Mutating an antibody Fv against a Bacillota PIN-domain protein

The target is a predicted nucleic acid-binding protein with a PIN domain, from Bacillota.

Target sequence: MTKVLVNSTPIIGLSMIGKLSLLTDLFDDVLVPEAVFYEIIHDHTSKSHGKQELLEFIDKGTFQLYRVENSPMVQKLYGKLHEGELEVIVGAKELNVPYVIIDEKAARTLSKTFMLTPIGTLGILLLAKKKGKIEALKPILDELKECNFHVSKSLHYKVLHQAGELR

Starting Fv, each chain numbered sequentially: VH: EVQLVESGGGLVQPGGSLRLSCAASGFDGPIKNMHWVRQAPGKGLEWVASIQVDLSSTSYADSVKGRFTISADTSKNTAYLQMNSLRAEDTAVYYCARSLDLIRPDGDNIVVLKYWGQGTLVTVSS VL: DIQMTQSPSSLSASVGDRVTITCRASQSIGNDLAWYQQKPGKAPKLLIYSAYRLASGVPSRFSGSRSGTDFTLTISSLQPEDFATYYCQQDEGLGRATFGQGTKVEIK

Here is the predicted structure of the unmutated complex.
């Protein structure tokens, strides 16, 4: 039984390309911390694509919300990272789970300090290919870039190399 | 679309029995939790009973304990409230409600009643 | 046994007024408090959960706050559709809940 906590950027990114359900293909339970949910649902930008799909997944029970109980730990770390990122890390420790889905570099570094394994949006796509849930990564990566999800040239190369799709 | 639809209300004599149903649709997978909340005419909301299927847990308000039984049939996505030994003070509109799935580390669901049925009237009168 | 004392039981206000409603818990409940709006003949509607967090689709003129065991629902500028009865609700664990007595907000 595999559980995972997920941050806002991976939710938005996967939703942009209609692949949010990949998380339930890869993990038994997908948990969204309260702060992450609140951030996405109350995002004031015109690009609220992940908002509607996340609402639907929570409403249907596809994803669950998670209450972080170690509020002193979250407060102690406040100011170093965004609240949602902290709740993902603290929640993973509370649940004693090894993986967190986080894209932001400082949050990924802190995750490793807590002996967690951070997986980014592109890492999810790689894992999905390795598990046979998608056939090819490149078309999906191109779709992400068309939706203005930032992917550096070095990351683009590295991910396609690991997927065996480099030309 | 998430929907909850109650049925089974009506007129019943004191000491009688009635079974309420709450049909759930639009959710992924089976019912995880369900709550019954009642409202006597002109009065406030009163929590009655809850079931948390994953925890194999049922809870009851003191006013109904021993008389009411909450259950769920996950194959039909339907929850039930069996009401026995009914009294005049049980007269109310009965709502079924489902909590937003907001869980604690131990798996207990924090009660946040986002989804409500339309209510069904139970009248206990001679 | 946690008791919720909601006040006032009713109030009269005009459109545009700032309205506050309070709930007091008899003991500490953390942030495990929700606020609901109910109009006559309708089921309650979730407004606020976790003391502070606005439910999806609820207007931003609604807000929640906490000071110790005192919880406040605020409507910053009352609108015609806000005339209703408001309830707080606490969570006692294992699906148990307790509602406040309700506050009826009426047009002045």
């Amino acid at each position: 039984m595999t559980k995972v906590l997920v941050n806002s950027t991976p939710i938005i990114g996967l939703s942009m390309i209609g692949k949010l359900s990949l998380l339930t293909d890869l993990f038994d339970d997908v948990l969204v911390p309260e702060a992450v949910f609140y951030e996405i649902i109350h995002d004031h930008t015109s690009k609220s694509h992940g908002k509607q799909e996340l609402l639907e997944f929570i409403d249907k029970g596809t994803f669950q919300l998670y209450r972080v109980e170690n509020s002193p730990m979250v407060q102690k770390l406040y100011g170093k990272l965004h609240e949602g990122e902290l709740e993902v890390i603290v929640g993973a420790k509370e649940l004693n789970v090894p993986y967190v889905i986080i894209d932001e570099k400082a949050a990924r570094t802190l995750s490793k300090t807590f002996m967690l394994t951070p997986i980014g949006t592109l890492g999810i796509l790689l894992l999905a290919k390795k598990k046979g849930k998608i056939e090819a990564l490149k078309p999906i990566l191109d779709e992400l870039k068309e939706c203005n999800f930032h992917v550096s040239k070095s990351l683009h190369y590295k991910v396609l190399h690991q997927a065996g799709e480099l030309r | 679309e998430v929907q909850l639809v109650e049925s089974g209300g009506g007129l019943v004599q004191p000491g009688g029995s009635l079974r309420l149903s709450c049909a759930a649709s639009g959710f992924d997978g089976p019912i995880k939790n369900m709550h019954w909340v009642r409202q006597a005419p002109g009065k406030g909301l009163e929590w009655v009973a809850s079931i948390q299927v994953d925890l194999s847990s049922t809870s009851y308000a003191d006013s109904v304990k021993g008389r009411f039984t909450i259950s769920a049939d996950t194959s039909k996505n339907t929850a039930y409230l069996q009401m026995n030994s009914l009294r005049a003070e049980d007269t109310a509109v009965y709502y079924c409600a489902r909590s937003l799935d907001l869980i604690r580390p131990d798996g207990d669901n924090i009660v946040v009643l986002k989804y409500w049925g339309q209510g069904t009237l139970v009248t206990v009168s001679s | 046994d946690i008791q919720m004392t909601q006040s006032p039981s009713s109030l009269s206000a005009s459109v545009g007024d700032r309205v506050t409603i309070t709930c007091r818990a008899s003991q500490s409940i953390g942030n495990d408090l929700a606020w609901y709006q109910q109009k006559p003949g309708k089921a309650p509607k979730l407004l606020i959960y976790s003391a502070y967090r606005l439910a999806s689709g609820v207007p931003s003129r609604f807000s929640g706050s906490r000071s110790g065991t005192d919880f406040t629902l605020t409507i910053s500028s009352l609108q015609p559709e806000d005339f209703a009865t408001y309830y707080c609700q606490q969570d006692e664990g294992l699906g148990r809940a307790t509602f406040g007595q309700g506050t009826k907000v009426e047009i002045k």

All structures and binding outcomes here are computed predictions, with no measurements behind them.

Q: If the heavy L102F + light R53Y variant were made, would it lose grip on the target?

A: Yes, its predicted grip loosens greatly. In the parent, heavy Leu102 rests against target Glu34, Leu65, Tyr66 and Arg67, while light Arg53 forms a salt bridge with target Glu34. Tyrosine gives up that charge, but the variant cannot be placed reliably, so the cause is unclear.

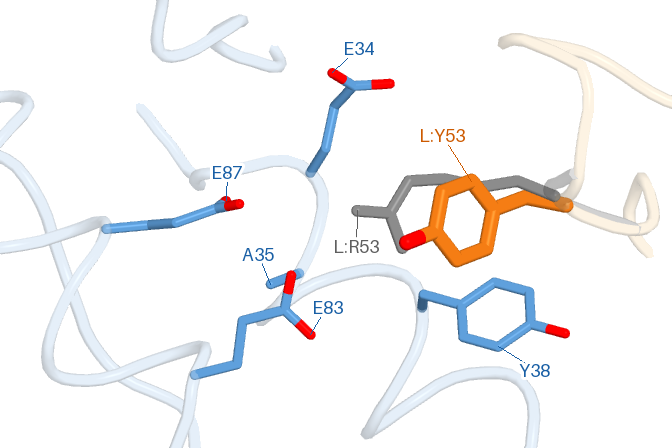
Light R53Y overlaid on the parent's pose near target Glu34 and Tyr38, with the old side chain gray, the new one orange and target residues blue. In every panel, a dashed line is a polar contact in that particular model; some don't hold up in repeat predictions, and the text doesn't count them.

Q: Does heavy L102F + light Y52S give better affinity than the parent has?

A: No, predicted affinity is far poorer. The Fv adopts another pose, in which heavy Phe102 keeps no steady hold on the target. Light residue 52 makes no lasting contact before or after.

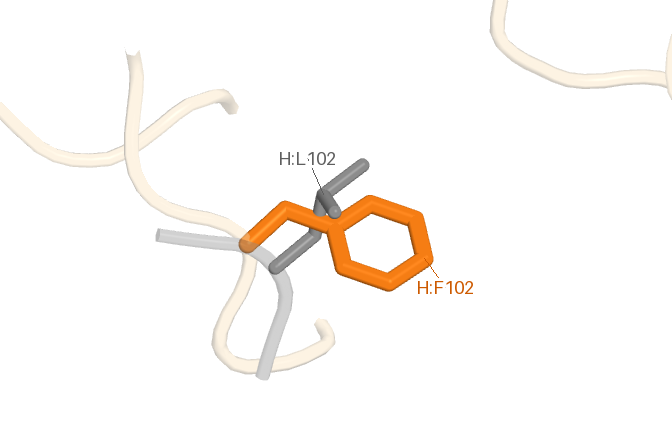
Heavy L102F, with the parent overlaid on the new pose and no target residue near enough to draw.

Q: Is heavy K32Y + light S50W likely to gain or lose affinity?

A: It is predicted to lose a great deal. Heavy Lys32 only grazes target Gln64 and Gly61, whereas light Ser50 hydrogen-bonds to target Glu34 and Arg67. Tryptophan may crowd that polar spot, though no dependable structure emerges to check this.

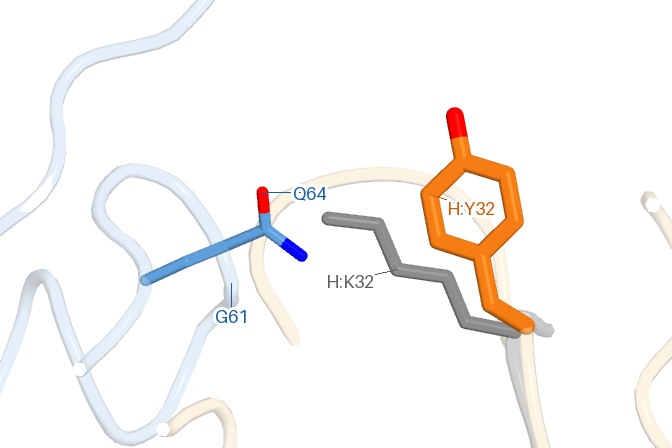
Heavy K32Y overlaid on the parent's pose beside target Gly61 and Gln64.

Q: What is the binding consequence of heavy L102F alone?

A: Predicted binding is sharply reduced. This CDR-H3 swap from leucine to a ring is enough to leave the starting design without a trustworthy pose, and the old contacts do not explain why.

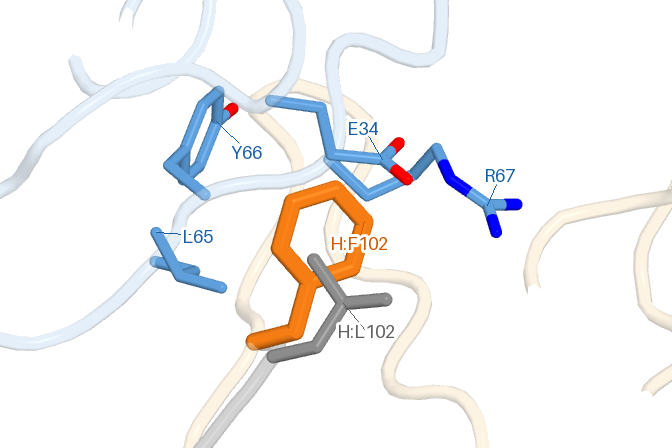
Heavy L102F overlaid on the parent's pose among target Glu34, Leu65, Tyr66 and Arg67.

Q: Does heavy G29K disrupt association with the target?

A: No, predicted association is promoted. Heavy Gly29, in CDR-H1, has no steady contact, but lysine reaches target Asp29 and forms a salt bridge. This added anchor seems to outweigh lost packing, including heavy Leu102 against target Tyr66 and light Leu54 against target His42. The variant becomes the parent.

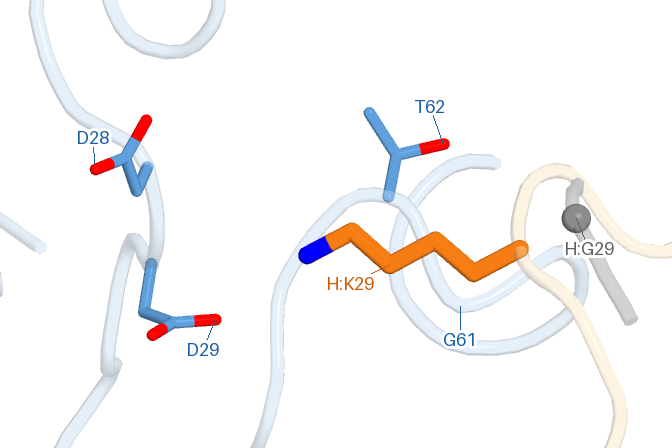
Heavy G29K with target Asp28, Asp29, Gly61 and Thr62.

Q: Would heavy P105V + light S50H loosen the Fv's grip?

A: Yes, the modelled grip is far looser, and the pose is uncertain. Heavy Pro105 lies against target Tyr66, Glu69 and Glu94, and its ring probably helps shape CDR-H3. Histidine also removes the hydroxyl that light Ser50 offers target Glu34 and Arg67, so either mutation could be responsible.

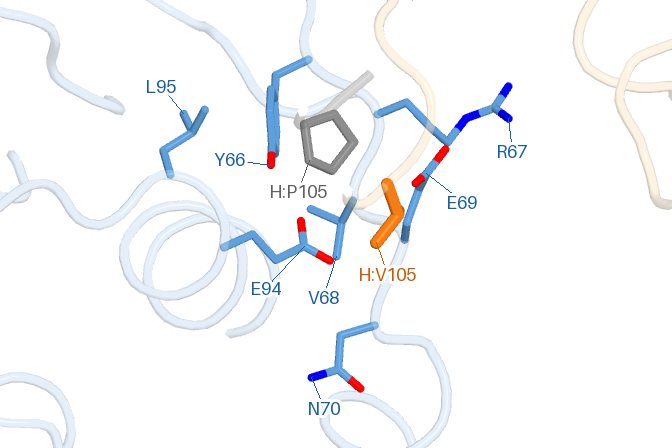
Heavy P105V overlaid on the parent's pose near target Tyr66, Glu69 and Glu94.

Q: Does heavy K114H + light S50Q improve on the parent's affinity?

A: No, computed affinity is much poorer, with no reliable placement. Histidine, usually neutral, is a weak substitute in heavy Lys114's salt bridge with target Asp59. Glutamine is polar but may be too long for the spot light Ser50 occupies. Their effects cannot be separated.

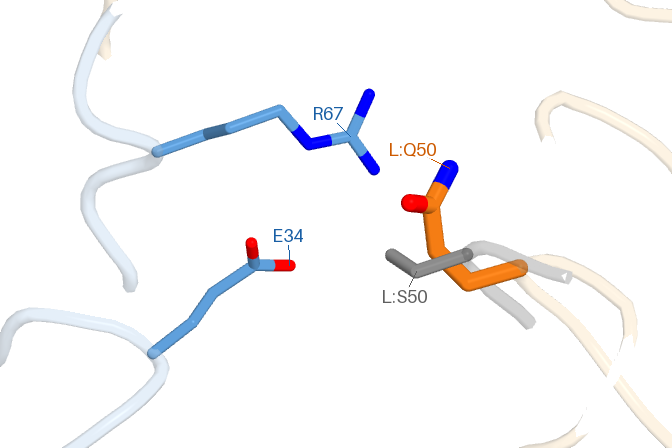
Light S50Q with target Glu34 and Arg67.

Q: Should light D32F + light Y52H be expected to gain or lose affinity?

A: Expect a large loss. Light Asp32, in CDR-L1, forms a salt bridge with target Arg67 that phenylalanine cannot make. Light Tyr52 has no steady contact, making the lost charge the likelier cause, although the variant's pose is too doubtful to confirm it.

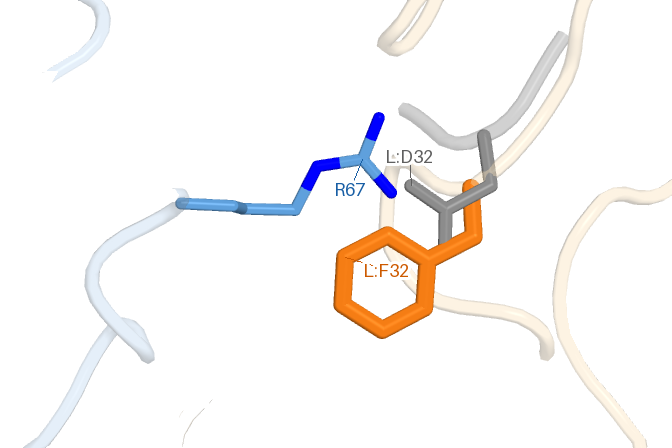
Light D32F with target Arg67.

Q: What does heavy L102F + light R53Y do to binding now that heavy Lys29 is present?

A: Predicted binding is enhanced. Heavy Phe102 keeps leucine's contacts with target Glu34, Leu65 and Arg67 and regains target Tyr66. Light Tyr53 trades arginine's salt bridge to target Glu34 for a hydrogen bond and packing, while still touching target Tyr38. Heavy Ile103 gains target Leu31, though heavy Lys114 loses its salt bridge.

This same pair fared badly in the first trial, so its value depends on the background. Perhaps heavy Lys29 steadies the complex enough to accommodate the rings. Both mutations join the parent.

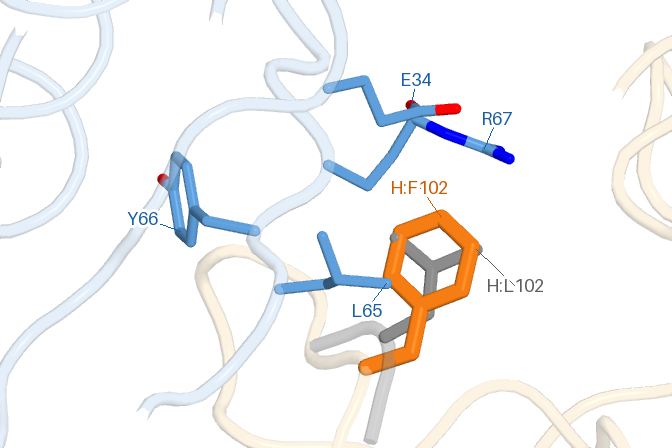
Heavy L102F among target Glu34, Leu65, Tyr66 and Arg67.

Q: Does heavy F102V disrupt association?

A: Yes, predicted association is weakened. Valine touches only target Leu65, giving up target Glu34, Tyr66 and Arg67, and light Tyr53 loses its hydrogen bond. New contacts with target Gln64 do not compensate. Valine appears too short to span this patch.

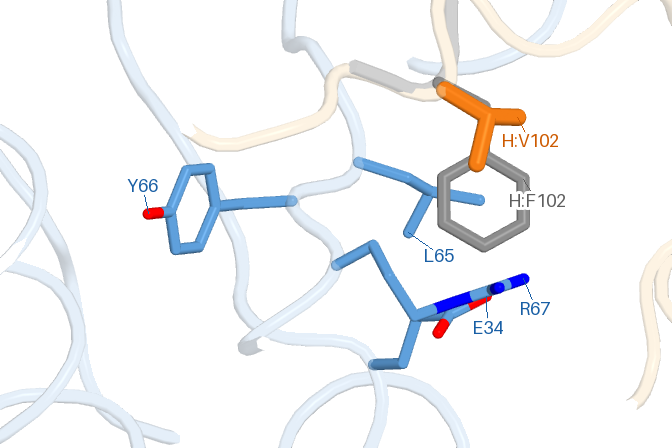
Heavy F102V with target Glu34, Leu65, Tyr66 and Arg67.

Q: If heavy F102M + heavy P105Y were made, would the Fv lose grip?

A: Yes, its predicted grip slackens considerably. Heavy Met102 keeps phenylalanine's contacts except target Tyr66, and heavy Tyr105 keeps proline's except target Glu94. Farther away, heavy Lys29 loses its bonds to target Asp28 and Asp29. A reshaped CDR-H3 may shift the whole Fv, but neither mutation is tested alone.

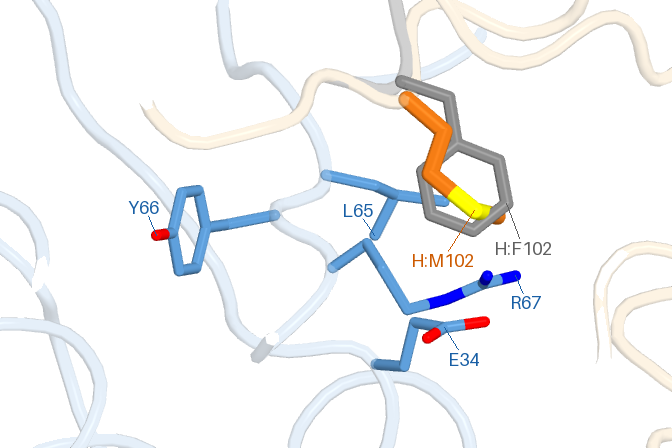
Heavy F102M with target Glu34, Leu65, Tyr66 and Arg67.

Q: Does heavy D106N + light L94G bring better affinity than the parent's?

A: Yes, predicted affinity is better. Neither position steadily touches the target before or after, and light Tyr53 even loses its packing against target Glu34, so contacts do not explain the gain. Removing a negative charge or altering loop flexibility might help indirectly. Both mutations are carried forward.

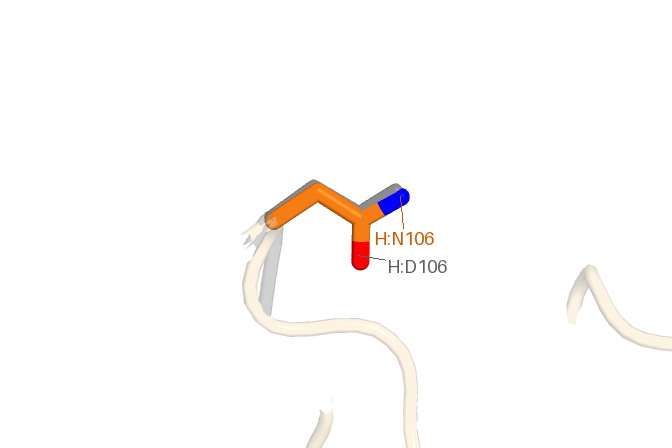
Heavy D106N, with no target residue close enough to show.

Q: Is heavy D101N likely to gain or lose affinity?

A: Likely neither, as predicted affinity holds about level. Like aspartate, asparagine sits against target Gln64 and makes a backbone hydrogen bond with target Leu65. That bond needs no side-chain charge, which probably explains the tolerance. The parent keeps heavy Asp101.

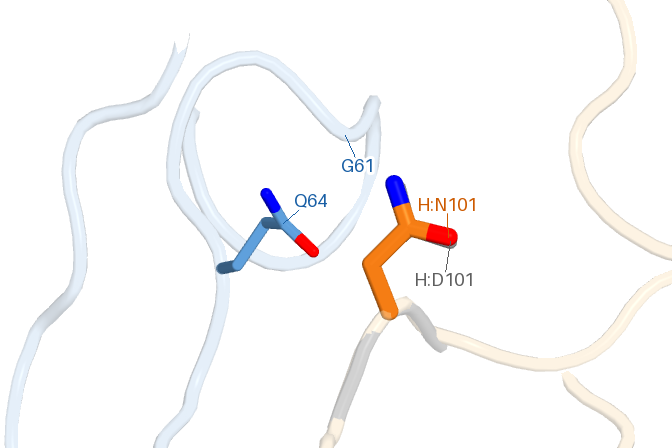
Heavy D101N beside target Gly61 and Gln64.

Q: How does heavy I110P + light Y49R affect binding?

A: Modelled binding is greatly reduced, and no credible pose is found. Heavy Ile110 leans on target Arg67, and light Tyr49, a framework residue, covers target Phe37 and Leu65. Proline may distort CDR-H3, or arginine's charge may suit that hydrophobic surface poorly.

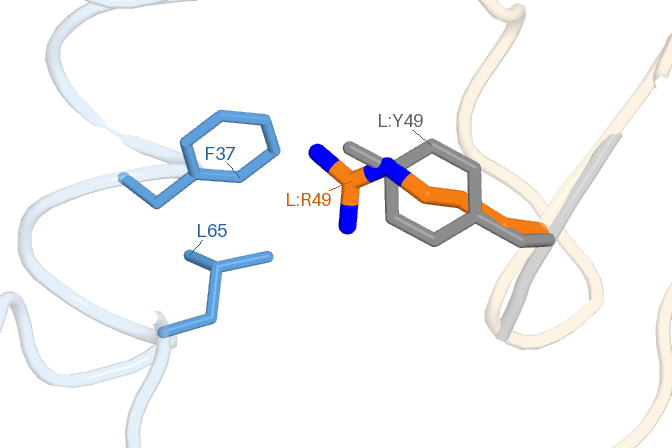
Light Y49R overlaid on the parent's pose beside target Phe37 and Leu65.

Q: Does heavy F102Y + light Y53I disrupt association?

A: No, predicted association is essentially unaffected. Heavy Tyr102 adds hydrogen bonds to target Glu34 and Arg67 but loses target Tyr66. Light Ile53 drops tyrosine's hydrogen bond to target Glu34 and only brushes target Phe37, while heavy Lys114 regains its salt bridge with target Asp59. Gains and losses seem to cancel, and the parent stays.

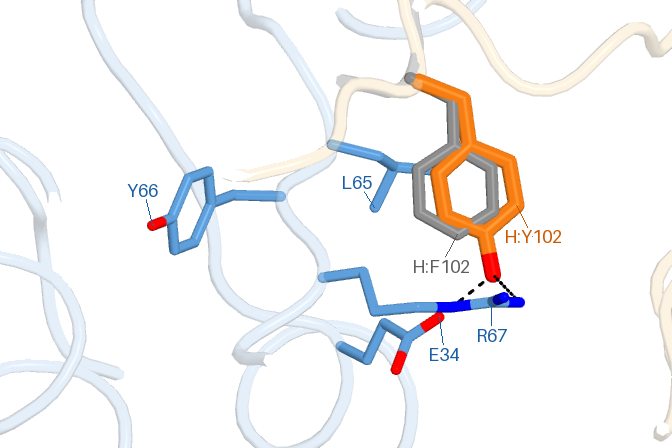
Heavy F102Y with target Glu34, Leu65, Tyr66 and Arg67.

The best design carries heavy G29K + L102F + D106N and light R53Y + L94G. It is predicted to bind far better than the start, through a confidently modelled interface.

Final sequence: VH: EVQLVESGGGLVQPGGSLRLSCAASGFDKPIKNMHWVRQAPGKGLEWVASIQVDLSSTSYADSVKGRFTISADTSKNTAYLQMNSLRAEDTAVYYCARSLDFIRPNGDNIVVLKYWGQGTLVTVSS VL: DIQMTQSPSSLSASVGDRVTITCRASQSIGNDLAWYQQKPGKAPKLLIYSAYYLASGVPSRFSGSRSGTDFTLTISSLQPEDFATYYCQQDEGGGRATFGQGTKVEIK

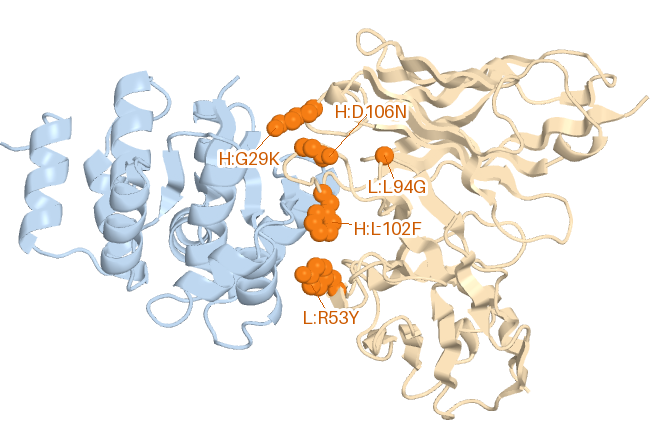
The final complex, with the target pale blue, the Fv pale orange and side chains that differ from the start as orange spheres.

The predictions favor a CDR-H3 that lies along the target's strand, with heavy Asp101 and Ile103 making backbone hydrogen bonds to target Leu65 and Arg67. Heavy 101 accepts asparagine too. They favor lysine at heavy 29, facing target Asp29, and, once that is present, a ring at heavy 102 spanning target Glu34 to Arg67 across the patch that includes Leu65. Phenylalanine there is adopted together with light Tyr53, which hydrogen-bonds to target Glu34, and tyrosine at heavy 102 with light Ile53 does about as well. Heavy Asn106 and light Gly94 help as a pair, for reasons unknown.

The predictions also favor keeping the acidic light Asp32 opposite target Arg67, the aromatic light Tyr49 over target Phe37 and Leu65, the small light Ser50, and heavy Pro105 and Ile110, although each was only changed alongside another mutation. They argue against a side chain as short as valine at heavy 102, and against placing phenylalanine there before heavy Lys29 is in place.